# A nanobody against an Actinomycetes ADP-ribose pyrophosphatase

A methionine on a helix marks this site on ADP-ribose pyrophosphatase from Actinomycetes, with aspartates, a phenylalanine and an isoleucine around it. The binder is a nanobody. All structures and binding outcomes here come from computed models, not measurements.

Target sequence: MTPQPETGPSDATIQRISSRIVYQNPWMQLREDEIRRPDGSQGIYSYVEKPDFALIIPVDRDGFHLVEQYRYPVSHRSWEFPQGTLPNREDGDPAELARRELAEETGLRAGRLYRLGLLYPAKGMSSQAFTVFVAQQLEVGQNSREHEEQDMRQRQFSQVDLEDMIRGGIVTDDSTIAAYMLYLLADPKRTLE

Starting nanobody: EVQLVESGGGLVQAGGSLRLFCAASGFTVSDYAMAWLRQAPGKRREWVALILRSGITLYADSVKDRFTISRDNAKNTVSLQMNSLKPEDTAIYFCARPGELPPWLWGQGTQVTVSS

Predicted complex (target, then binder):
């Protein structure tokens, strides 16, 4: 006689009964799980697995570097901090990913790179996370041909201008806004008067 | 008292031009970002143009290269030059100072109607 799994009130977590990949391509997997809730009822949970990404805040005394990017699923062009994933779903050093994405999207190289934290952009429907970095001591990098190509534009904005763009709803990337909040909280020169 | 008052709306044929004005009182426009937004019947209000404190101008894709936002600090006004107008540009146009509590200072709006 096979013992049944525990489903009583002391088990406060959702349990996976089974899992399958419903669809996949080089960028994502769509999974559908059969689950058991703490009250013993069964259900379905569908979610997306994607490679994690890095988001980089490139900053100097003149402000922040952003890129303007077209986002196909929402048919919208928005100003964002540079961000991206490894194209082959590689597990790599997030800091090396950050330096690569910064160079590819802006042509900049960082003399200093600081990790601020890890965030989840859509944790109700995806396991994807991102690591936030601040890039300082910026220099124009060699072999940075991609910063002028395709659908990307790059511009530097002062802190006041960036904040006005956020207030005005011009910046609509929630990862960018959340990363900027982490930057503000981490800034050692920030004073409250 | 802080106010924004729009003017310059009207009826214009497609391909034509119109210039909107926004007069500000109670504050200096160059100390803030200032915006034009528009609302067509049955649609949500959408931004059209923004002029930042630095003087940088940003435009929605639908109006880029046709509309120009500018400000006149001596008259304390913001304007929107609208060229090559299309029937899709028909809307109530609002001047705004975004993003403070109480959130957003708005004008009353001015109607722009583009006939084909």
């Amino acid at each position: 006689m096979t013992p049944q799994p525990e489903t009583g009130p002391s088990d406060a977590t959702i349990q996976r009964i089974s899992s399958r990949i419903v669809y996949q391509n080089p960028w994502m997997q769509l999974r559908e799980d059969e689950i058991r809730r703490p009250d013993g009822s069964q259900g379905i949970y569908s979610y997306v697995e994607k490679p994690d990404f890095a988001l980089i805040i490139p900053v100097d005394r003149d402000g922040f570097h952003l890129v303007e990017q077209y986002r196909y699923p929402v048919s919208h062009r928005s100003w964002e901090f540079p961000q991206g994933t490894l194209p082959n779903r590689e597990d790599g050093d997030p800091a090396e990913l950050a330096r690569r994405e910064l160079a590819e999207e802006t042509g900049l190289r960082a003399g200093r790179l600081y990790r601020l934290g890890l965030l989840y952009p859509a944790k109700g429907m995806s396991s994807q996370a991102f690591t936030v970095f601040v890039a300082q001591q910026l220099e124009v990098g060699q072999n940075s041909r991609e910063h002028e190509e395709q659908d990307m534009r790059q511009r530097q904005f002062s802190q006041v201008d960036l904040e006005d763009m956020i207030r005005g709803g011009i910046v609509t990337d929630d990862s960018t806004i959340a990363a900027y909040m982490l930057y503000l909280l981490a800034d050692p020169k920030r004073t409250l008067e | 008292e802080v106010q924004l008052v729009e003017s310059g709306g009207g009826l214009v044929q497609a391909g034509g031009s119109l210039r909107l004005f926004c007069a500000a009182s109670g504050f200096t426009v160059s100390d803030y970002a200032m915006a034009w937004l528009r609302q067509a019947p049955g649609k949500r209000r959408e931004w059209v143009a923004l002029i930042l404190r630095s003087g940088i101008t940003l435009y929605a894709d639908s109006v880029k290269d046709r509309f120009t936002i500018s400000r006149d600090n001596a008259k304390n006004t913001v304007s929107l030059q609208m060229n090559s107008l299309k029937p899709e540009d028909t809307a109530i146009y609002f001047c705004a100072r975004p993003g403070e509590l109480p959130p957003w200072l708005w004008g009353q709006g001015t109607q722009v109607t583009v006939s084909s």

Numbering runs sequentially along each chain, without an antibody scheme. Each design mutates the template, the best nanobody so far. Target residues are labelled as such; all others belong to the nanobody.

## 1. p.Ser54Phe, p.Gly99His

Ser54 in CDR2 hydrogen-bonds to target Asp161, and Gly99 in CDR3 grazes target Arg167. One would expect this variant to bind far more weakly than the template. It has no reliable pose. Phenylalanine cannot replace serine's hydroxyl, which may matter, although histidine could also contribute.

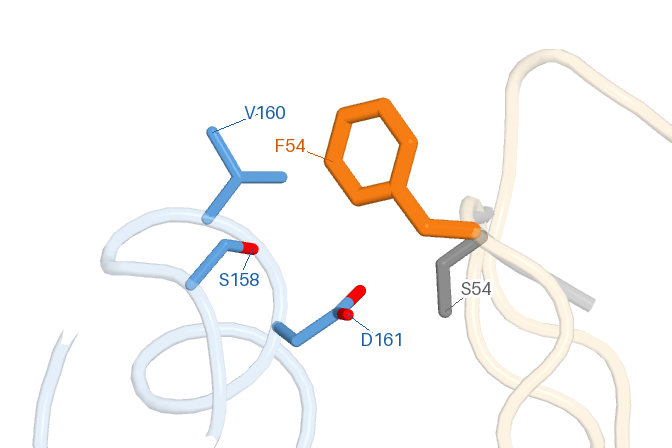
p.Ser54Phe near target Val160 and Asp161, with the old side chain gray, the new one orange and target residues blue. In every panel, a dashed line is a polar contact in that particular model; some don't hold up in repeat predictions, and the text doesn't count them.

## 2. p.Leu101Ile

Leu101 in CDR3 has no lasting contact with the target. The isoleucine form is predicted to perform on a par with the template, which is kept. Isoleucine makes no steady contact either, so the swap probably goes unnoticed at the interface.

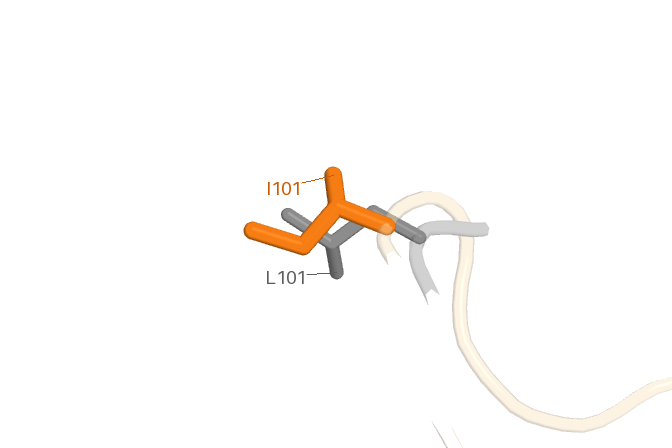
p.Leu101Ile, with no target residue near enough to draw.

## 3. p.Leu52Asn, p.Pro98Glu

Leu52 in CDR2 rests against target Phe157, Asp161 and Met165, while Pro98 in CDR3 touches target Gly168. In the model, this design badly underperforms the template. Its placement is uncertain. Asparagine plausibly suits the greasy patch poorly, but the glutamate's effect cannot be separated out.

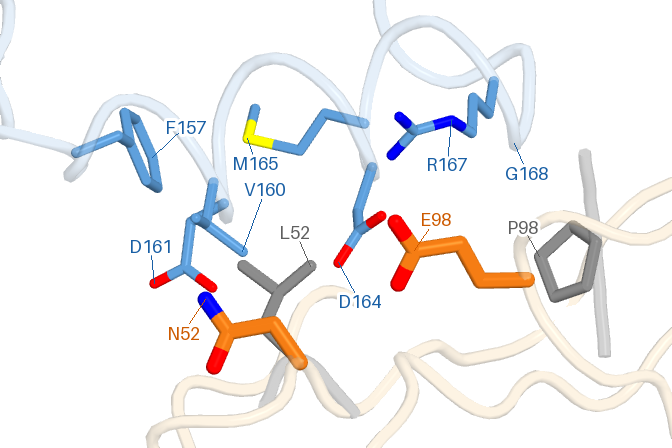
p.Leu52Asn and p.Pro98Glu overlaid on the template's pose, near target Phe157, Met165 and Gly168.

## 4. p.Ala33Val, p.Leu50Gln, p.Leu52Lys, p.Arg53Ser

Ala33 in CDR1 touches target Asp164. In CDR2, Leu50 meets target Ile170, Leu52 covers the target Phe157/Met165 patch, and Arg53 lies against target Val160 and salt-bridges target Asp164. Far weaker binding than the template's is expected. No dependable complex emerges, perhaps because nonpolar packing and the salt bridge are removed together.

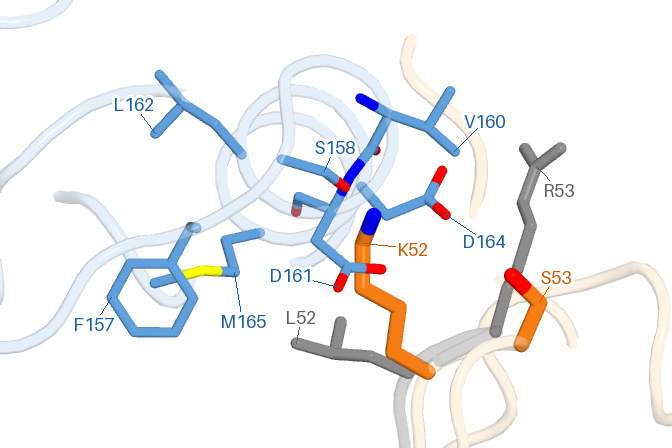
p.Arg53Ser and p.Leu52Lys overlaid on the template's pose, near target Phe157, Asp164 and Met165.

## 5. p.Leu52Ala, p.Pro102Thr

Leu52 contacts target Phe157, Asp161 and Met165; Pro102 in CDR3 has no regular partner. This form is predicted to perform much worse than the template. The model cannot place it confidently. Alanine's short reach is the likelier cause, though the loop also changes.

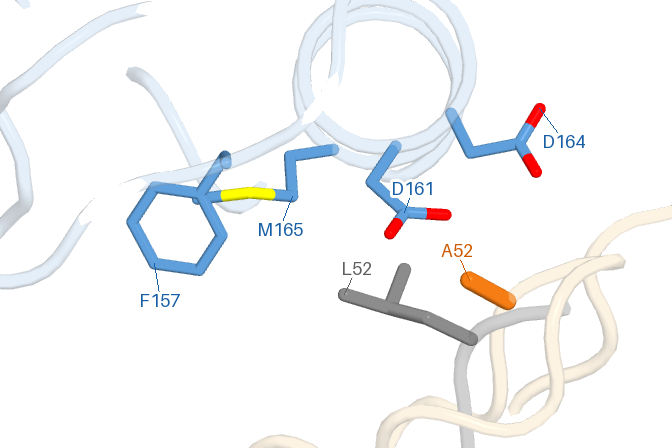
p.Leu52Ala beside target Phe157, Asp161 and Met165.

## 6. p.Ile56Lys, p.Gly99Asp

Ile56 in CDR2 lies against target Arg155 and Phe157, and Gly99 brushes target Arg167. As modelled, the binder underperforms the template. Lys56 hydrogen-bonds to the backbone of target Gln156, Thr57 gains a backbone bond to target Arg155, and Asp99 still only brushes target Arg167. The new polar contacts seem not to repay the loss of isoleucine's packing.

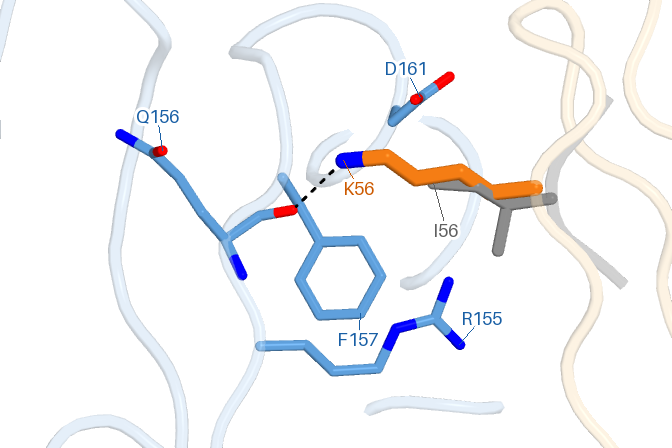
p.Ile56Lys beside target Arg155, Gln156 and Phe157.

## 7. p.Arg53Tyr, p.Ile56Gln, p.Leu58Tyr, p.Pro98Tyr

Arg53 pairs with target Asp164, Ile56 meets target Arg155 and Phe157, Leu58 in CDR2 touches target Met165, and Pro98 touches target Gly168. One would expect much weaker binding than with the template. No convincing pose results. Lost charge pairing and crowding by the tyrosines are both possible reasons.

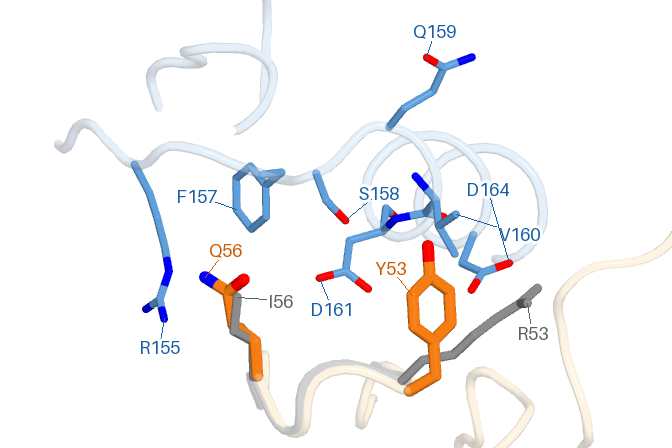
p.Arg53Tyr and p.Ile56Gln overlaid on the template's pose, near target Arg155, Phe157 and Asp164.

## 8. p.Ile56Thr, p.Leu58Lys

Ile56 leans on target Arg155 and Phe157, and Leu58 on target Met165. The predicted performance is far below the template's. The binding mode is unresolved. Both replacements are more polar, which probably weakens the cover over the target's hydrophobic surface.

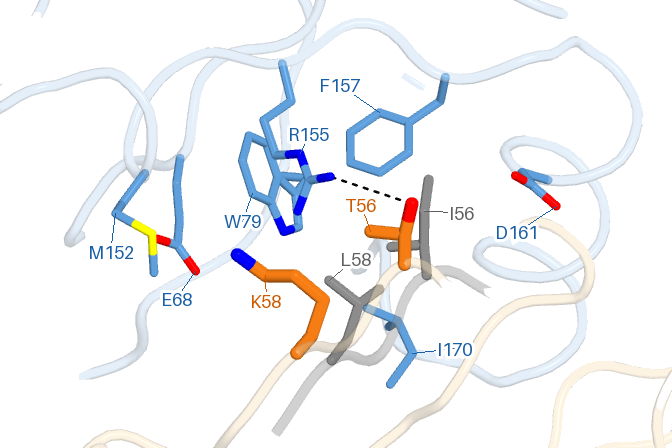
p.Leu58Lys and p.Ile56Thr near target Trp79, Arg155, Phe157 and Ile170.

## 9. p.Leu50Phe, p.Gly99Ser

Leu50 contacts target Ile170, and Gly99 grazes target Arg167. This design outperforms the template in the prediction and replaces it. Phe50 spans target Gly168 and Ile170, while Ser99 remains marginal. Leu58 gains target Ile170 and Glu100 gains target Arg167, though Pro98 leaves target Gly168. A ring may fill the space beside a glycine well, but neither mutation is tested alone.

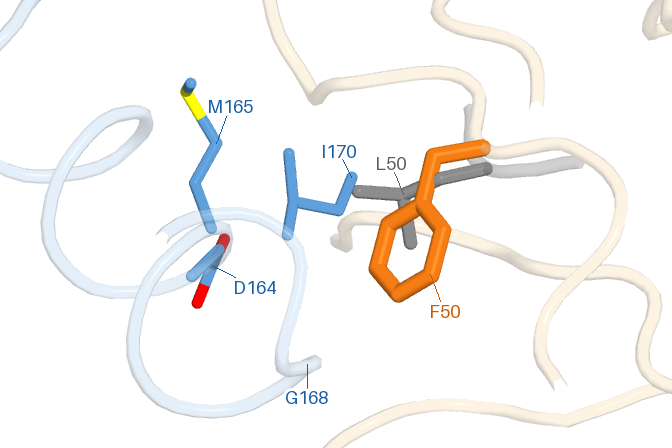
p.Leu50Phe beside target Met165, Gly168 and Ile170.

## 10. p.Phe50Gly, p.Ser54Leu, p.Ser99Asn, p.Glu100Lys

Phe50 covers target Gly168 and Ile170, and Ser54 bonds to target Asp161. Ser99 skims target Arg167, with which Glu100 in CDR3 forms a salt bridge. The variant is expected to bind far more weakly than the template. It lacks a trustworthy pose. Losing the ring and hydroxyl, and setting lysine against arginine, could each contribute.

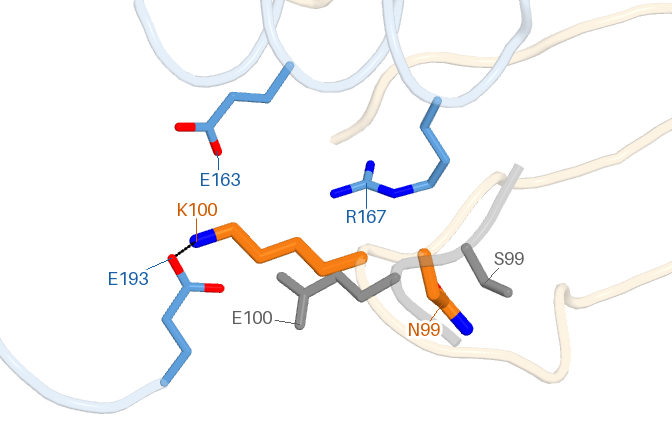
p.Glu100Lys and p.Ser99Asn near target Glu163, Arg167 and Glu193.

## 11. p.Leu52Ala

Leu52 again starts against target Phe157, Asp161 and Met165. The alanine form is computed to perform far worse than the template. Ala52 only just reaches target Asp161. Phe50 trades target Gly168 for target Asp164 and Met165, and Leu58 loses target Ile170. This lone mutation suggests that leucine's bulk anchors the patch and that its neighbours cannot compensate.

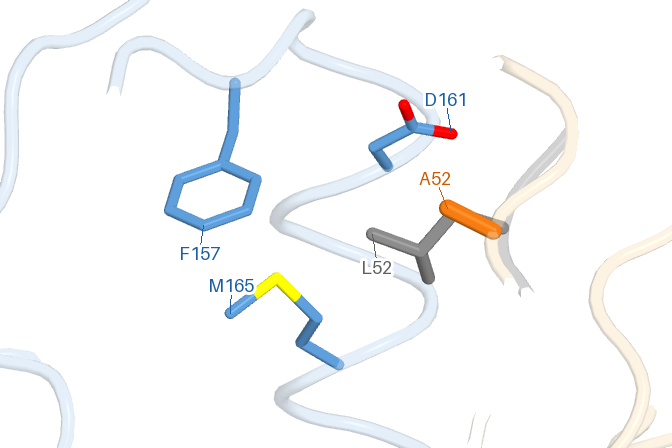
p.Leu52Ala near target Phe157, Asp161 and Met165.

## 12. p.Ala33Leu, p.Pro102Arg

Ala33 touches target Asp164, while Pro102 has no steady contact. The modelled binder underperforms the template by a wide margin. Leu33 keeps target Asp164, and Arg102 finds no partner. Framework Trp47 loses target Ile170 and Phe50 loses target Gly168, so packing appears to be given up with nothing in return.

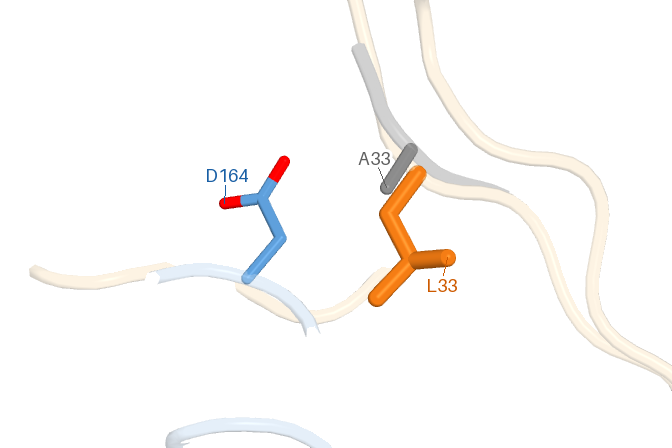
p.Ala33Leu beside target Asp164.

## 13. p.Ala33Ser, p.Phe50Leu, p.Leu52Glu, p.Trp104Pro

Ala33 meets target Asp164, Phe50 meets target Gly168 and Ile170, and Leu52 covers target Phe157, Asp161 and Met165. Trp104 in CDR3 rests on target Gly168. One would expect binding far weaker than the template's. No pose is well supported. Glutamate beside target aspartates and the removal of both aromatic side chains are plausible causes.

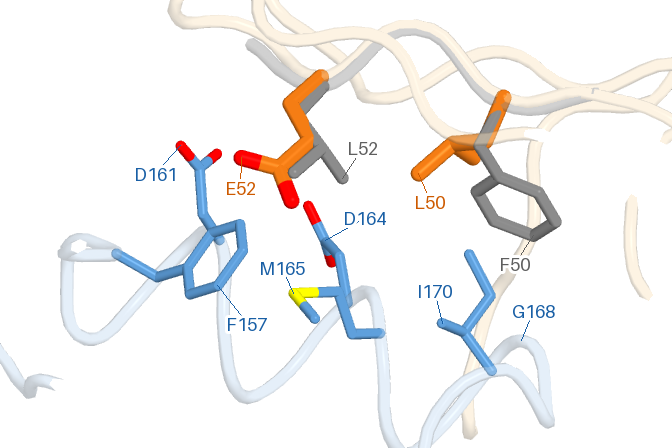
p.Leu52Glu and p.Phe50Leu overlaid on the template's pose, near target Asp161, Met165 and Ile170.

## 14. p.Ala33Leu, p.Pro98Leu, p.Leu101Ile, p.Pro102Arg

Ala33 touches target Asp164; Pro98, Leu101 and Pro102 make no lasting contacts in this template. This form is predicted to perform better and becomes the template.

Leu33 keeps target Asp164, Leu98 packs against target Asp164 and Arg167, and Ile101 stays free. Arg102 lies against target Arg167 and bonds to its backbone, while Trp104 bonds to the backbone of target Gly168. Trp47 loses target Ile170, Phe50 loses target Gly168, and Leu58 loses target Met165.

Only p.Pro98Leu and p.Leu101Ile separate this from design 12. Since the latter changes little in design 2, Leu98 probably helps seat CDR3 at the end of the target helix.

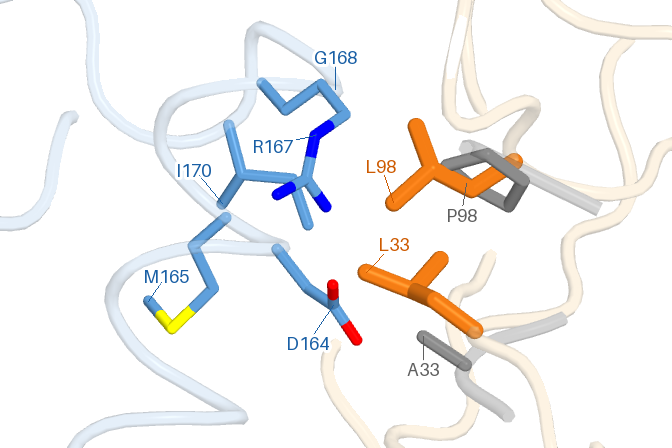
p.Ala33Leu and p.Pro98Leu near target Asp164, Arg167 and Ile170.

## 15. p.Leu52Tyr, p.Ser54Asn

Leu52 occupies the target Phe157/Met165 patch, and Ser54 bonds to target Asp161. In the prediction, this binder falls far short of the template. Its docking is uncertain. Tyrosine may be too large for the space, or asparagine may miss serine's bonding geometry.

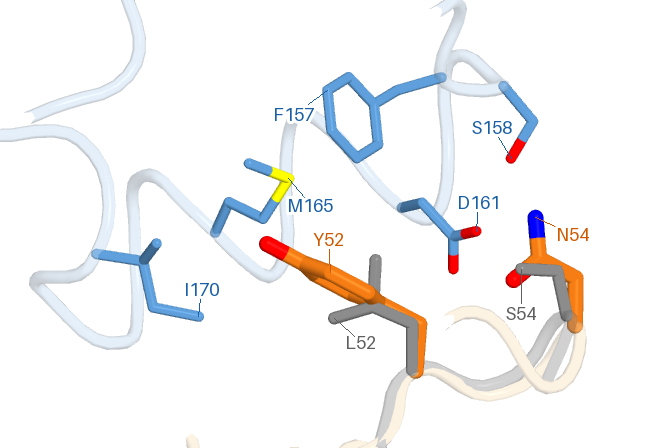
p.Leu52Tyr and p.Ser54Asn overlaid on the template's pose, near target Phe157, Asp161 and Met165.

## 16. p.Pro103Thr

Pro103 in CDR3 makes no steady target contact. One would expect the threonine variant to bind more tightly than the template, and it is carried forward. Thr103 has no partner either, but backbone hydrogen bonds appear from Ser54 to target Asp161, Thr57 to target Arg155, and Arg102 to target Arg167. The effect seems indirect: removing proline's constraint may let the loop settle.

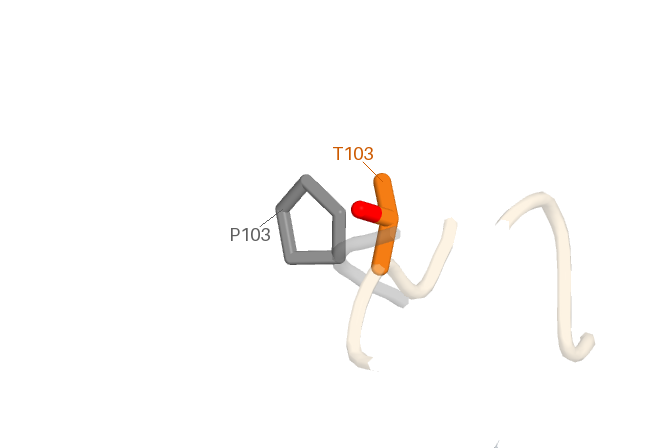
p.Pro103Thr, with no target residue within drawing range.

## 17. p.Leu33Tyr, p.Phe50Tyr, p.Ser54Gln, p.Leu98Lys

Leu33 contacts target Asp164 and Ile170, Phe50 contacts target Ile170, Ser54 bonds to target Asp161, and Leu98 meets target Asp164 and Arg167. This form is predicted to perform much worse than the template. It yields no credible pose. Larger or more polar groups may disturb the close fit, with no single mutation identifiable as the cause.

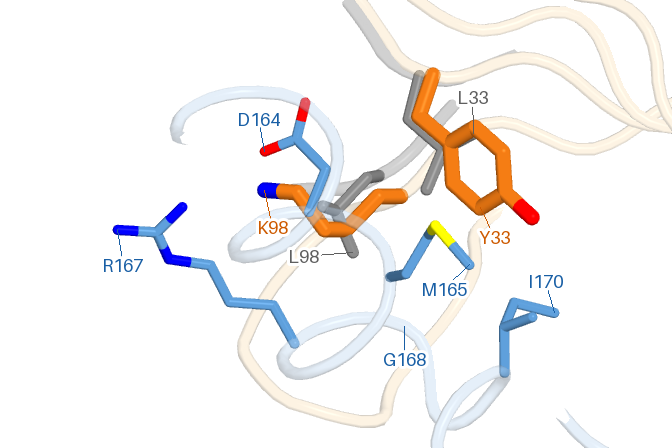
p.Leu98Lys and p.Leu33Tyr near target Asp164, Arg167 and Ile170.

## 18. p.Ser30Gly

Ser30 in CDR1 does not consistently touch the target. The modelled binder performs like the template, which is retained. Gly30 also lacks contacts, suggesting that this side chain matters little.

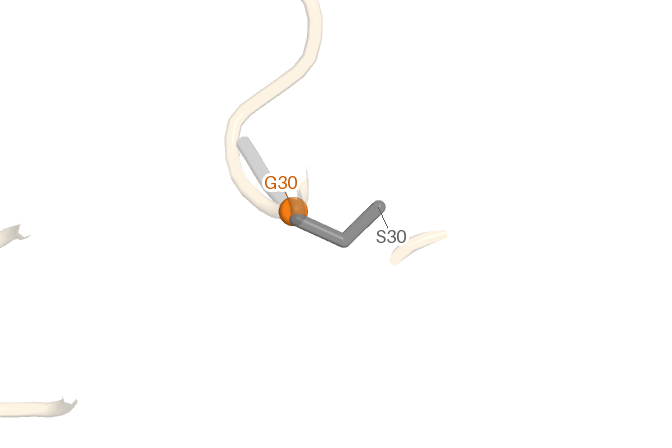
p.Ser30Gly, with no target residue close enough to show.

## The resulting nanobody

Design 16 is the best overall, with a confidently modelled interface and predicted binding far better than the starting nanobody's. It carries p.Ala33Leu, p.Leu50Phe, p.Pro98Leu, p.Gly99Ser, p.Leu101Ile, p.Pro102Arg and p.Pro103Thr.

Final sequence: EVQLVESGGGLVQAGGSLRLFCAASGFTVSDYLMAWLRQAPGKRREWVAFILRSGITLYADSVKDRFTISRDNAKNTVSLQMNSLKPEDTAIYFCARLSEIRTWLWGQGTQVTVSS

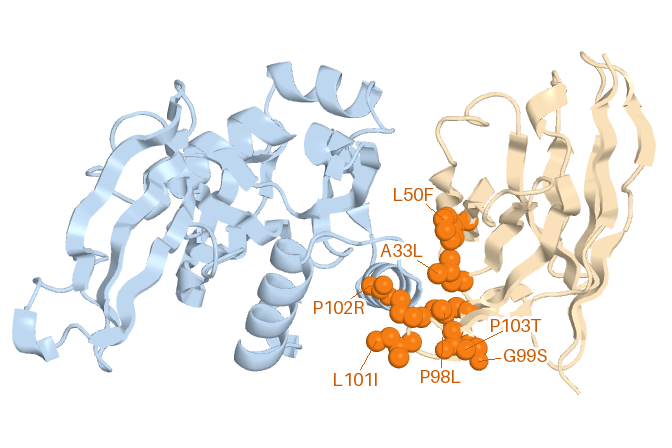
The final complex, with the target pale blue, the nanobody pale orange and side chains that differ from the start as orange spheres.

## What the target wants

The predictions favor nonpolar cover over target Phe157, Met165 and Ile170. Leu52 has the clearest support, flanked by Phe50, Ile56 and Leu58. At the rim, they favor keeping Ser54's small hydroxyl at target Asp161, Arg53's charge at target Asp164, and framework Asp61 opposite target Arg77.

Around the end of the target helix, the favored combination is leucine at 33 and 98, Arg102 and Trp104 bonding to the target backbone from Ile166 to Gly168, and threonine in place of Pro103.

The models argue against shrinking Leu52 and against adding Leu33 and Arg102 without the accompanying CDR3 mutations. They also disfavor polar or charged replacements in the hydrophobic patch and larger side chains at 54, although that evidence comes from combined mutations.